# Questions at the Interface: A Nanobody Meets a Receiver Domain

The target is a response regulator receiver domain-containing protein from Tepidamorphaceae, and the binder is a nanobody. Receiver domains typically act as switches in bacterial signaling, turned on by a phosphate group.

Target sequence: MFHVVEDDAAVADALVLMLREFDHEVRSYPDAEEFLREARLAGSDTVIVDLALPGMGGGELVRFLETIADPPRVVVISGEPQGELDRHLEGLPKLPVIRKPVDVEDLRRLF

Starting nanobody sequence: EVQLVESGGGVVQPGGSLRLSCVASRIDISNHIMAWYRQTPGNQRDWLATIKNPASIAYADSVKGRFTVSRDNAKNTVYLQMNSLRPEDTALYYCRDIDEGYWGQGTLVTVSS

Predicted structure:
């Protein structure tokens, strides 16, 4: 199952539609807090996180997810300059990163 | 009725420390994700820290290294230890039960020389 954490509704809707084109079950969340409240994570799940979230930031959500028991697969999406991206991901294991705008081929490479 | 009650706010000089408490009643928070936020007048609430357990904690960059979140499940309580306080830390501080969406009423922290 895929979880999409993205505050831009148009981006979230596009990601949901693209993932469903690949026959994946997907849910979206407008921020990290709603994701943490509503998601029922399994270790086989994938979480797609936008770094630019209101409230709890995406980088902090990624770091938090690495600390839980049976952590999910994490994929980062970002429209930020490379320097900001590197700063957000500092100290983390190498993660798949997709630069905005996201297209179908970016998602295909994750499977 | 479910309540989250923050306490421990007050007036402190720059560089000082305060310890905030959030006591939950009529809800068991032992397995819940809890968080701290703050708000200045005219602004939205800023996220500060989230805790599930001692190994699963996250902090906002603005407070990392200065604030420490912890919990005592036997007391149904979450804490925020705030060190090296600065005037920009002046705000109303809230705890939140992320699992259920409850908010506390807030405790005021004023940092001024």
């Amino acid at each position: 199952m895929f979880h999409v954490v993205e505050d831009d509704a148009a981006v979230a809707d596009a990601l949901v539609l693209m993932l469903r084109e690949f026959d994946h079950e997907v849910r979206s969340y407008p921020d990290a807090e709603e994701f943490l409240r509503e998601a029922r994570l399994a270790g086989s799940d994938t979480v797609i996180v936008d770094l630019a979230l209101p409230g709890m930031g995406g980088g902090e959500l990624v770091r938090f997810l690495e600390t839980i028991a049976d952590p999910p697969r994490v994929v980062v999406i970002s429209g930020e300059p490379q320097g900001e991206l590197d700063r957000h991901l500092e100290g983390l294991p190498k993660l798949p990163v997709i630069r905005k705008p996201v297209d179908v081929e970016d998602l295909r490479r994750l499977f | 009725e479910v309540q989250l009650v923050e306490s421990g706010g007050g007036v402190v000089q720059p560089g000082g420390s305060l310890r905030l408490s959030c006591v939950a009643s009529r809800i068991d928070i032992s397995n819940h994700i809890m968080a701290w936020y703050r708000q200045t007048p005219g602004n939205q609430r800023d996220w500060l820290a989230t805790i599930k357990n001692p190994a699963s904690i996250a902090y906002a960059d603005s407070v990392k290294g200065r604030f420490t979140v912890s919990r005592d499940n036997a007391k149904n309580t979450v804490y925020l230890q705030m060190n090296s306080l600065r005037p920009e830390d002046t705000a109303l501080y809230y705890c939140r039960d992320i699992d259920e969406g409850y908010w506390g009423q807030g405790t005021l922290v004023t940092v001024s020389s």

Residues are numbered sequentially along each chain shown, so the nanobody numbers may differ from antibody schemes.

The site lies mostly on helices of the target, with Glu33, Leu36, Arg37, Glu60, Arg63, Phe64 and Thr67, and partly on loops, with Gly55, Met56 and Ile68. Greasy side chains sit here among charges of both signs. What should a binder offer such a surface?

The structures and binding effects discussed here are all computed, not measured, and may be mistaken. The starting design is the first current lead, and its placement on the target is too uncertain for its contacts to be read.

## S56R

Q: Ser56 sits in the binder's CDR2, the second of its variable loops. S56R swaps a small, neutral, polar side chain for a long, positively charged one. The contacts of Ser56 are unknown, since the lead has no reliable placement. Does the added reach help?

A: The design is a poorer predicted binder, so the starting design stays the current lead. Arg56 has no trustworthy placement either, and the contacts cannot explain the result.

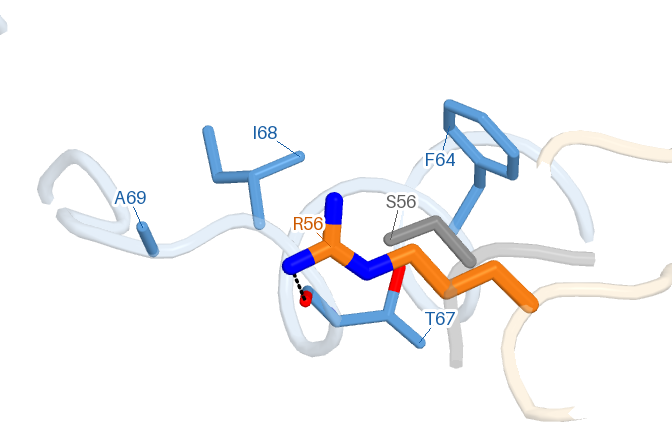
S56R in close-up, with the old side chain gray, the new one orange and the target's Phe64, Thr67, Ile68 and Ala69 blue. Here and below, any dashes link polar atoms that lie close in one sampled model; the discussion ignores those that don't recur across predictions.

## I33T with I57G

Q: Two greasy residues change together. I33T, in CDR1, puts in a smaller, partly polar side chain, and I57G, in CDR2, removes the side chain altogether. Neither isoleucine has contacts that can be read in the lead. Can the binder spare this greasy bulk?

A: The modelled interface deteriorates, and the lead is unchanged. Both substitutions remove greasy surface, which may be the cost, but no dependable contacts confirm it and the pair cannot be separated.

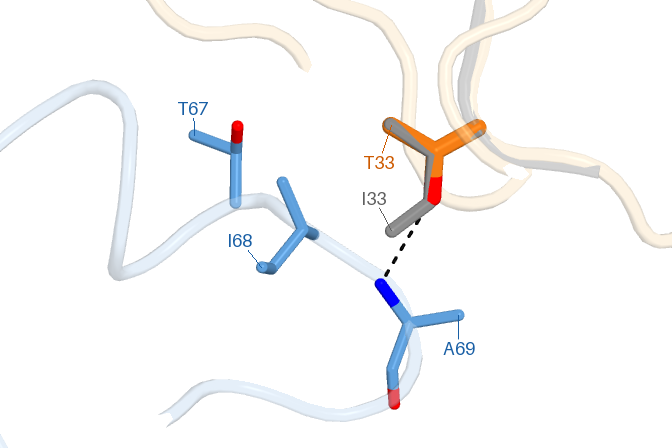
I33T in close-up, with the old binder laid onto the new pose and the target's Thr67, Ile68 and Ala69 drawn.

## A58K

Q: Ala58, also in CDR2, has a tiny side chain whose surroundings are still uncertain. A58K makes it long and positively charged. Is there a use for that charge?

A: The calculation disfavors this design, and the lead stays in place. Lys58 has no dependable contacts, so the reason remains open.

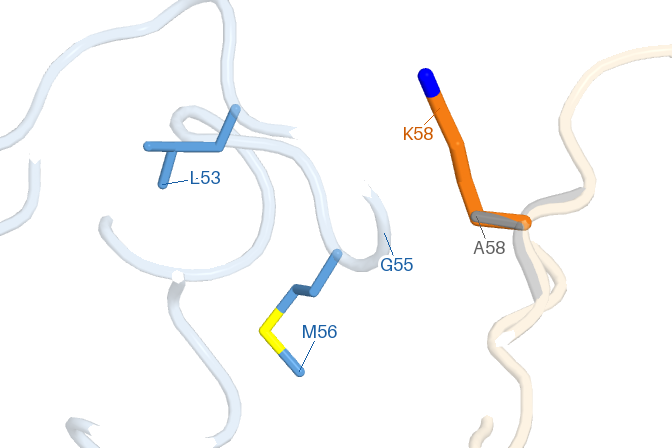
A58K in close-up, with the old binder laid onto the new pose and the target's Leu53, Gly55 and Met56 drawn.

## D99G

Q: Now to CDR3, the third variable loop. D99G removes the negatively charged side chain of Asp99, whose contacts in the lead are unknown. Does the loop do better without it?

A: This design comes out behind in the prediction and is not carried forward. Gly99 has no side chain to offer the target, but with no reliable placement before or after, that is no explanation.

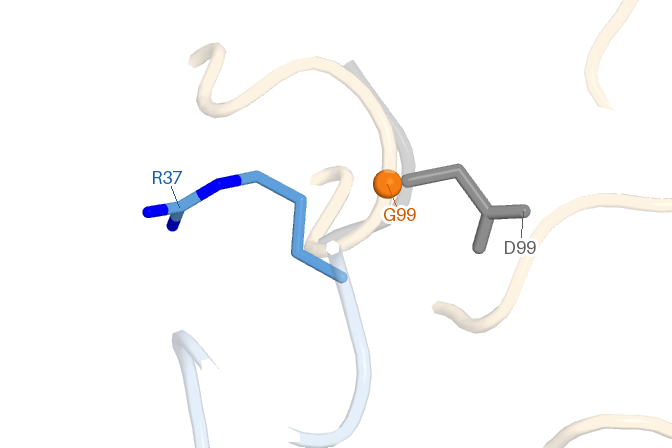
D99G in close-up, with the target's Arg37 drawn.

## I98E

Q: Next door, I98E replaces a greasy side chain with a negatively charged one. What Ile98 touches in the lead is again unclear. Which does the surface prefer?

A: The modelled interaction gets weaker, and the starting design remains the lead. Glu98 settles into no convincing position, so the contacts leave the result unexplained.

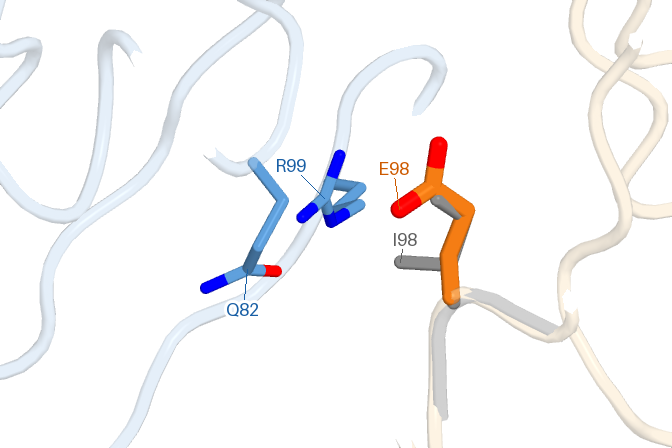
I98E in close-up, with the old binder laid onto the new pose and the target's Gln82 and Arg99 drawn.

## K52R with S56A

Q: Two CDR2 substitutions arrive together. K52R keeps the positive charge in a different shape, and S56A trims away a hydroxyl group. The lead shows no reliable contacts for either residue. Does the combination move the prediction?

A: Hardly at all: the design is predicted to bind about as well as the lead, which is kept. Arg52 and Ala56 do now rest against the target's Phe64, yet the contacts don't show why this brings no gain.

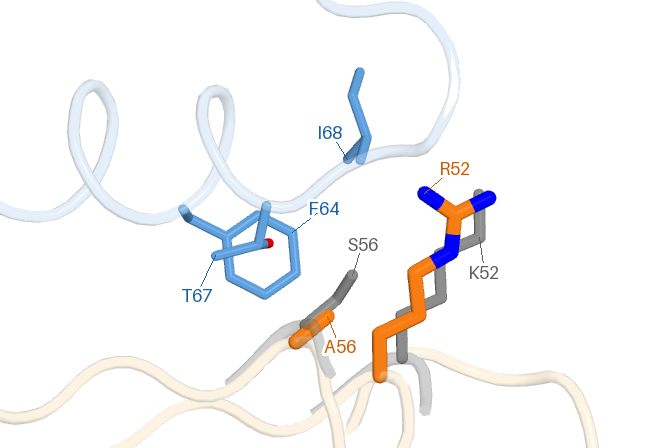
K52R and S56A in close-up, with the target's Phe64, Thr67 and Ile68 drawn.

## G101N

Q: Gly101, in CDR3, has no side chain, and its neighbors in the lead are unknown. G101N adds a mid-sized, polar, uncharged one. What might it find?

A: The design is a far better predicted binder and becomes the current lead. Asn101 lies against the target's Arg37. A polar side chain is a reasonable companion for a charged one, which may be part of the gain.

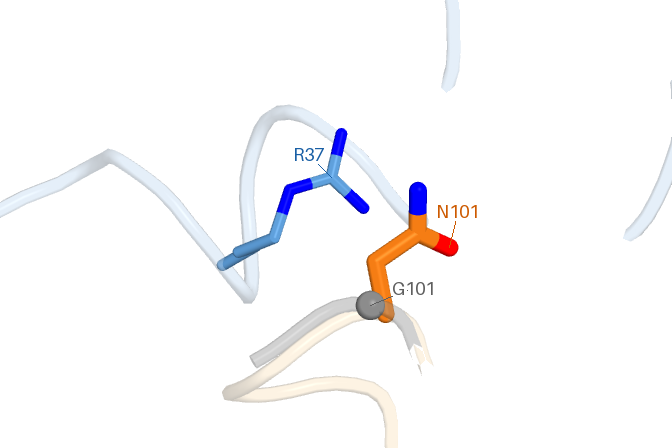
G101N in close-up, with the target's Arg37 drawn.

## S56V

Q: In the new lead the CDR2 contacts can be read. Ser56 lies against the target's Phe64 and forms hydrogen bonds with Thr67, including one to that residue's backbone. S56V replaces the hydroxyl group with greasy bulk. Is that a fair trade beside Phe64?

A: Not according to the calculation, which disfavors the design; the lead with Asn101 stays. Val56 touches both Phe64 and Thr67, but it cannot make the side-chain hydrogen bonds of serine, and that loss probably matters.

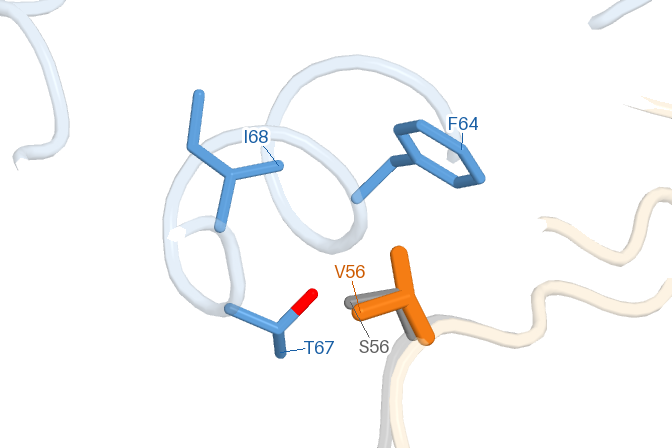
S56V in close-up, with the target's Phe64, Thr67 and Ile68 drawn.

## N101A

Q: Asn101 leans on the target's Arg37. N101A keeps a small side chain there but takes away its polar group. Is simply having a side chain enough?

A: The design is a poorer predicted binder, and Asn101 is retained. Ala101 still meets Arg37, so contact alone does not settle the matter. The likely loss is asparagine's extra size and polarity beside a charged residue.

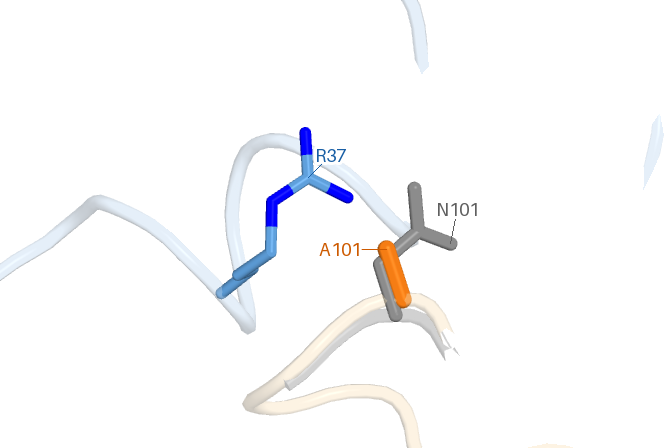
N101A in close-up, with the target's Arg37 drawn.

## S56D

Q: Back to Ser56, with its contact to the target's Phe64 and its hydrogen bonds to Thr67. S56D keeps the side chain fairly small and able to hydrogen-bond, but adds a negative charge. Will the site accept it?

A: The modelled interface deteriorates badly, and the lead does not change. The placement is no longer reliable, and no contact of Asp56 can be trusted. A likely reason is that a charge sits poorly beside greasy Phe64.

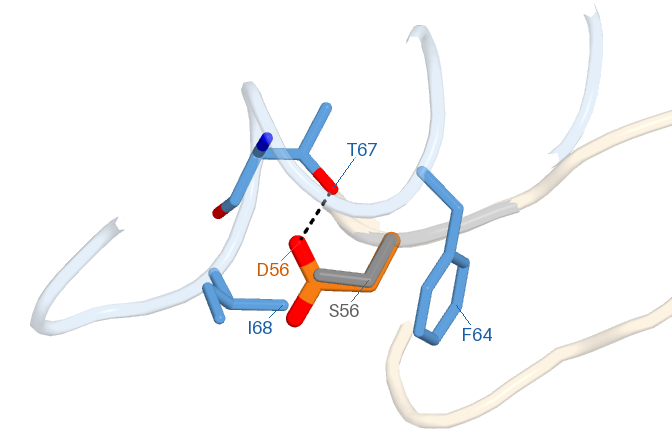
S56D in close-up, with the target's Phe64, Thr67 and Ile68 drawn.

## Y59L with D99S

Q: Two residues at the margin of the interface change at once. Tyr59, in CDR2, only grazes the target's Glu60, and Asp99, in CDR3, only grazes Arg37. Y59L swaps an aromatic ring for a smaller greasy chain, and D99S swaps a negative charge for a small polar group. Can such marginal positions matter?

A: They can, in the prediction: the design comes out ahead and becomes the current lead, carrying Leu59 and Ser99 along with Asn101. Yet the new residues graze the same target residues as the old ones. The contacts don't account for the gain, nor do they show which substitution brings it.

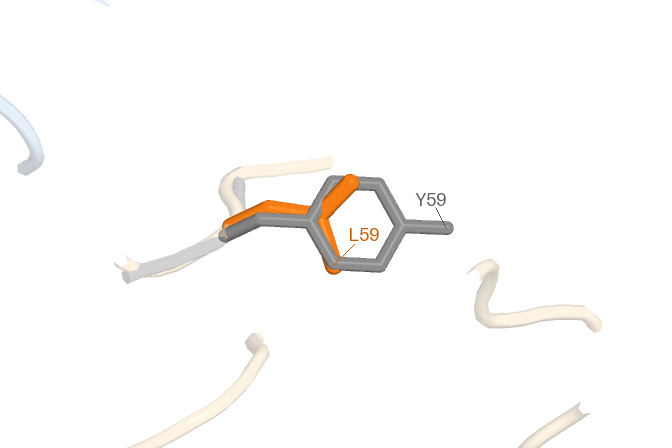
Y59L in close-up, where no target residue is close enough to be drawn.

## L59T with N101Y

Q: Leu59 has only its slight touch on the target's Glu60, while Asn101 rests against Arg37. L59T brings in a smaller, more polar side chain, and N101Y a large aromatic one. Does more bulk against Arg37 pay?

A: This design falls far behind in the prediction, so Leu59 and Asn101 stay. Thr59 and Tyr101 reach the same target residues as before. Tyr101 may simply be too large for its place, but the paired substitutions leave that unproven.

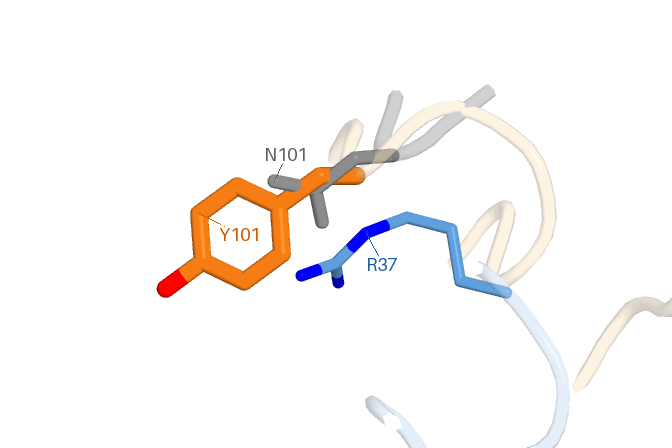
N101Y in close-up, with the target's Arg37 drawn.

## A58V

Q: Ala58 now has a visible neighbor, the target's Phe64. A58V adds a little greasy bulk without any charge. Is there room for it?

A: The modelled interface improves, and the design becomes the current lead. Val58 touches both Phe64 and Arg63, and the binder's Ile33 gains a contact with Phe64 as well. The larger greasy side chain probably covers more of the target's own greasy surface.

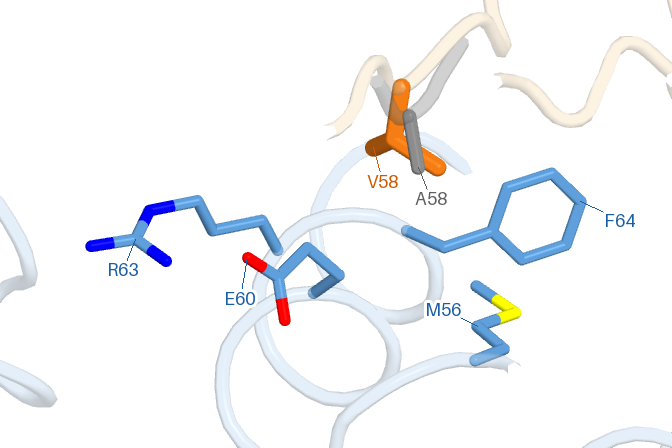
A58V in close-up, with the target's Met56, Glu60, Arg63 and Phe64 drawn.

## R96M with I98H

Q: In CDR3, Arg96 and Ile98 both lie against the target's Glu33, though Arg96 also has the like charge of Arg37 nearby. R96M gives up a positive charge for a greasy chain, and I98H replaces a greasy chain with a polar ring. Is Arg96 better off without its charge?

A: The calculation strongly disfavors this design, and the lead is kept. Neither new residue has a dependable contact. Losing the attraction between Arg96 and Glu33 may contribute, but the two substitutions cannot be told apart.

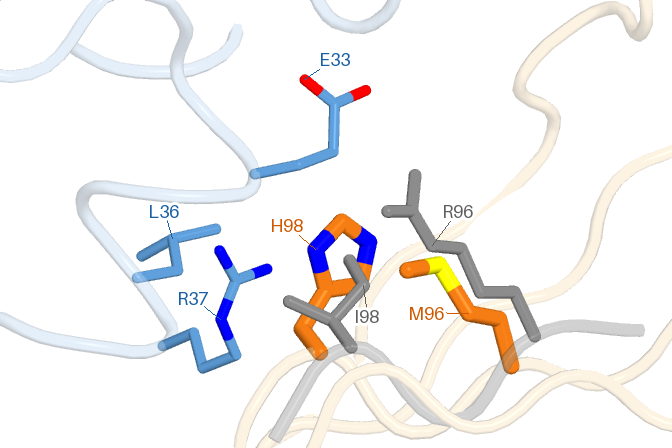
R96M and I98H in close-up, with the target's Glu33, Leu36 and Arg37 drawn.

## N31D

Q: Asn31, in CDR1, has no lasting contact with the target. N31D gives it a negative charge at nearly the same size. Does a change out here register?

A: Barely, if at all: the design is predicted to bind about as well as the lead, which stays. Asp31 has no lasting contact either, which fits the lack of effect.

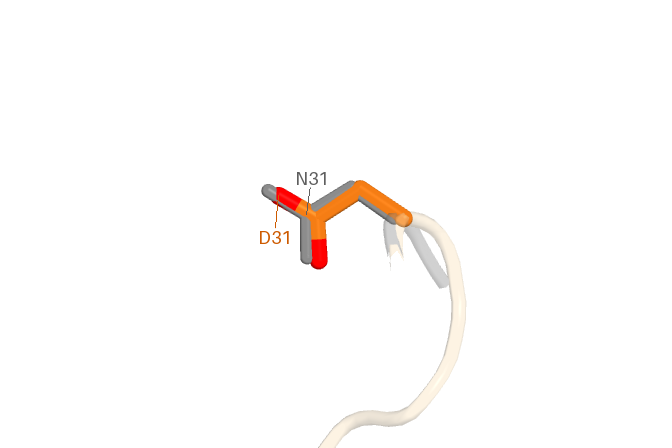
N31D in close-up, where no target residue is close enough to be drawn.

## I33P

Q: Ile33, in CDR1, touches the target's Leu36 and Phe64, greasy against greasy. I33P puts in a smaller side chain that is still largely greasy. Is greasy character enough?

A: The design is a much poorer predicted binder, and Ile33 remains. The contacts with Leu36 and Phe64 can no longer be relied on. Proline's smaller side chain probably fills the space less well.

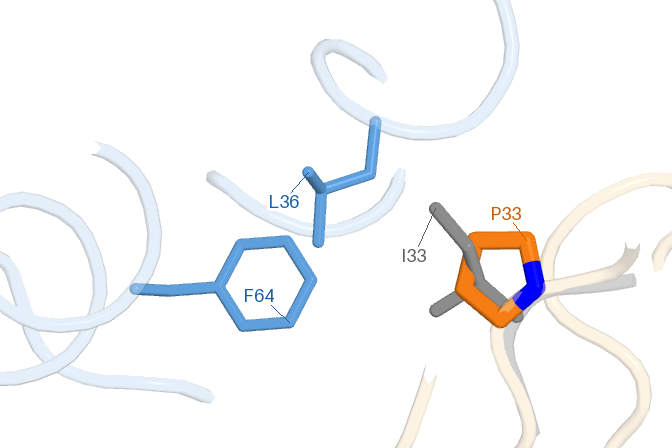
I33P in close-up, with the target's Leu36 and Phe64 drawn.

## N31D with S56V

Q: Asn31 still has no lasting contact, and Ser56 still holds Phe64 and its hydrogen bonds to Thr67. N31D and S56V now come together, in a lead that has Val58. How does valine fare in this setting?

A: The prediction puts the design level with the lead, which is kept. Val56 touches the target's Phe64, Thr67 and Ile68, while the binder's Thr50 loses its contact with Met56. New greasy contact may roughly offset the lost hydrogen bonds.

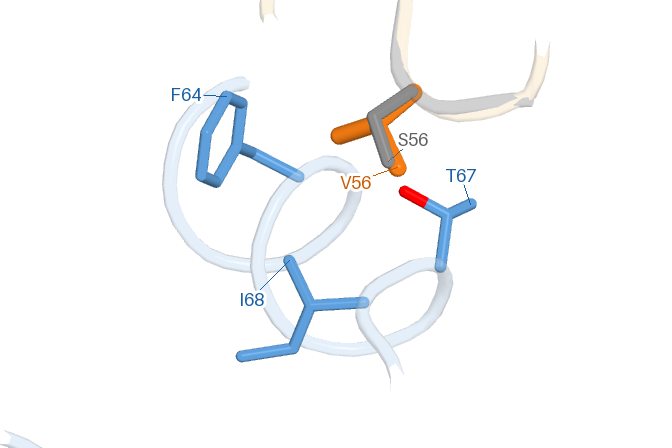
S56V, from the design that also carries N31D, in close-up with the target's Phe64, Thr67 and Ile68 drawn.

## S56V with L59Y

Q: S56V appears once more, giving up serine's hydrogen bonds to Thr67, this time beside L59Y. That second substitution restores an aromatic ring where Leu59 only skims the target's Glu60. Does the ring tip the balance?

A: No clear shift appears in the calculation, and the lead keeps its place. Val56 again meets Phe64, Thr67 and Ile68, and Tyr59 still only skims Glu60. Elsewhere in the binder, Val58 gains contact with Glu60 while Thr50 loses Met56. These gains and losses may roughly cancel.

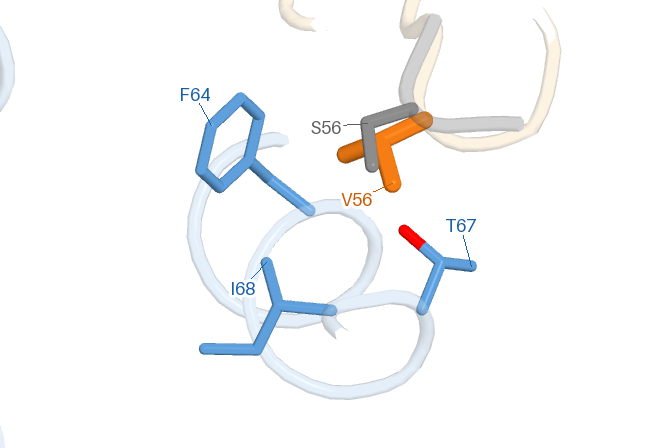
S56V, from the design that also carries L59Y, in close-up with the target's Phe64, Thr67 and Ile68 drawn.

## The Leading Design

The best design overall is the one that took on A58V, on top of G101N, Y59L and D99S. It is predicted to bind far better than the starting design, and its modelled placement is confident.

Final nanobody sequence: EVQLVESGGGVVQPGGSLRLSCVASRIDISNHIMAWYRQTPGNQRDWLATIKNPASIVLADSVKGRFTVSRDNAKNTVYLQMNSLRPEDTALYYCRDISENYWGQGTLVTVSS

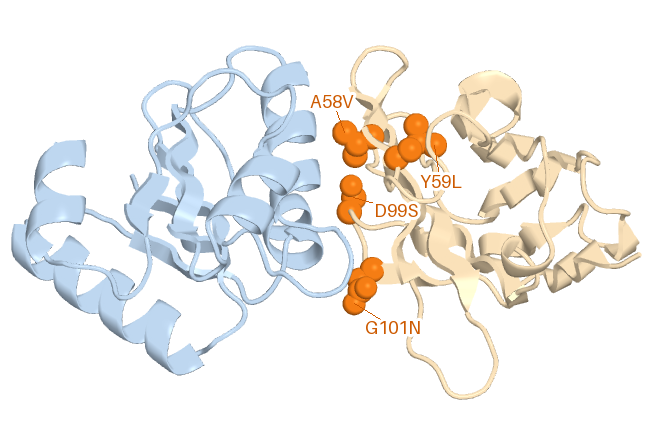
The whole final complex, with the target pale blue, the binder pale orange and the side chains that differ from the start shown as orange spheres.

## What This Target Wants from a Binder

The predictions favor a greasy center. The target's Phe64 is met by the binder's Ile33, Thr50, Lys52, Ser56 and Val58. Position 33 favors a full-sized greasy side chain: proline does far worse, and threonine does worse alongside I57G. Position 58 favors compact greasy bulk, with valine ahead of alanine, while lysine fails in the starting design. Framework Trp47 adds broad contact with Gly55, Met56 and Glu60.

Position 56 favors a small, neutral side chain that can hydrogen-bond to Thr67. Aspartate is strongly disfavored, and arginine also does worse, though in the starting design. Valine is worse in an earlier lead but about level in the later one, always with a partner substitution there, so serine's advantage depends on its surroundings.

Toward the target's Glu33 and Arg37, the predictions favor Asn101 over glycine or alanine; tyrosine fares badly, though only alongside L59T. Framework Tyr37 hydrogen-bonds to Glu33, while Arg96 and Ile98 also lie against it. Changing those last two together is costly, and glutamate at position 98 does worse in the starting design, so both are best left alone.

At the margins, certainty fades. Leu59 and Ser99 arrive together with a gain that their contacts don't explain, and position 31 seems indifferent to N31D. What should be avoided? Above all, a negative charge at position 56, lost bulk at position 33, and the assumption that touching a target residue is enough.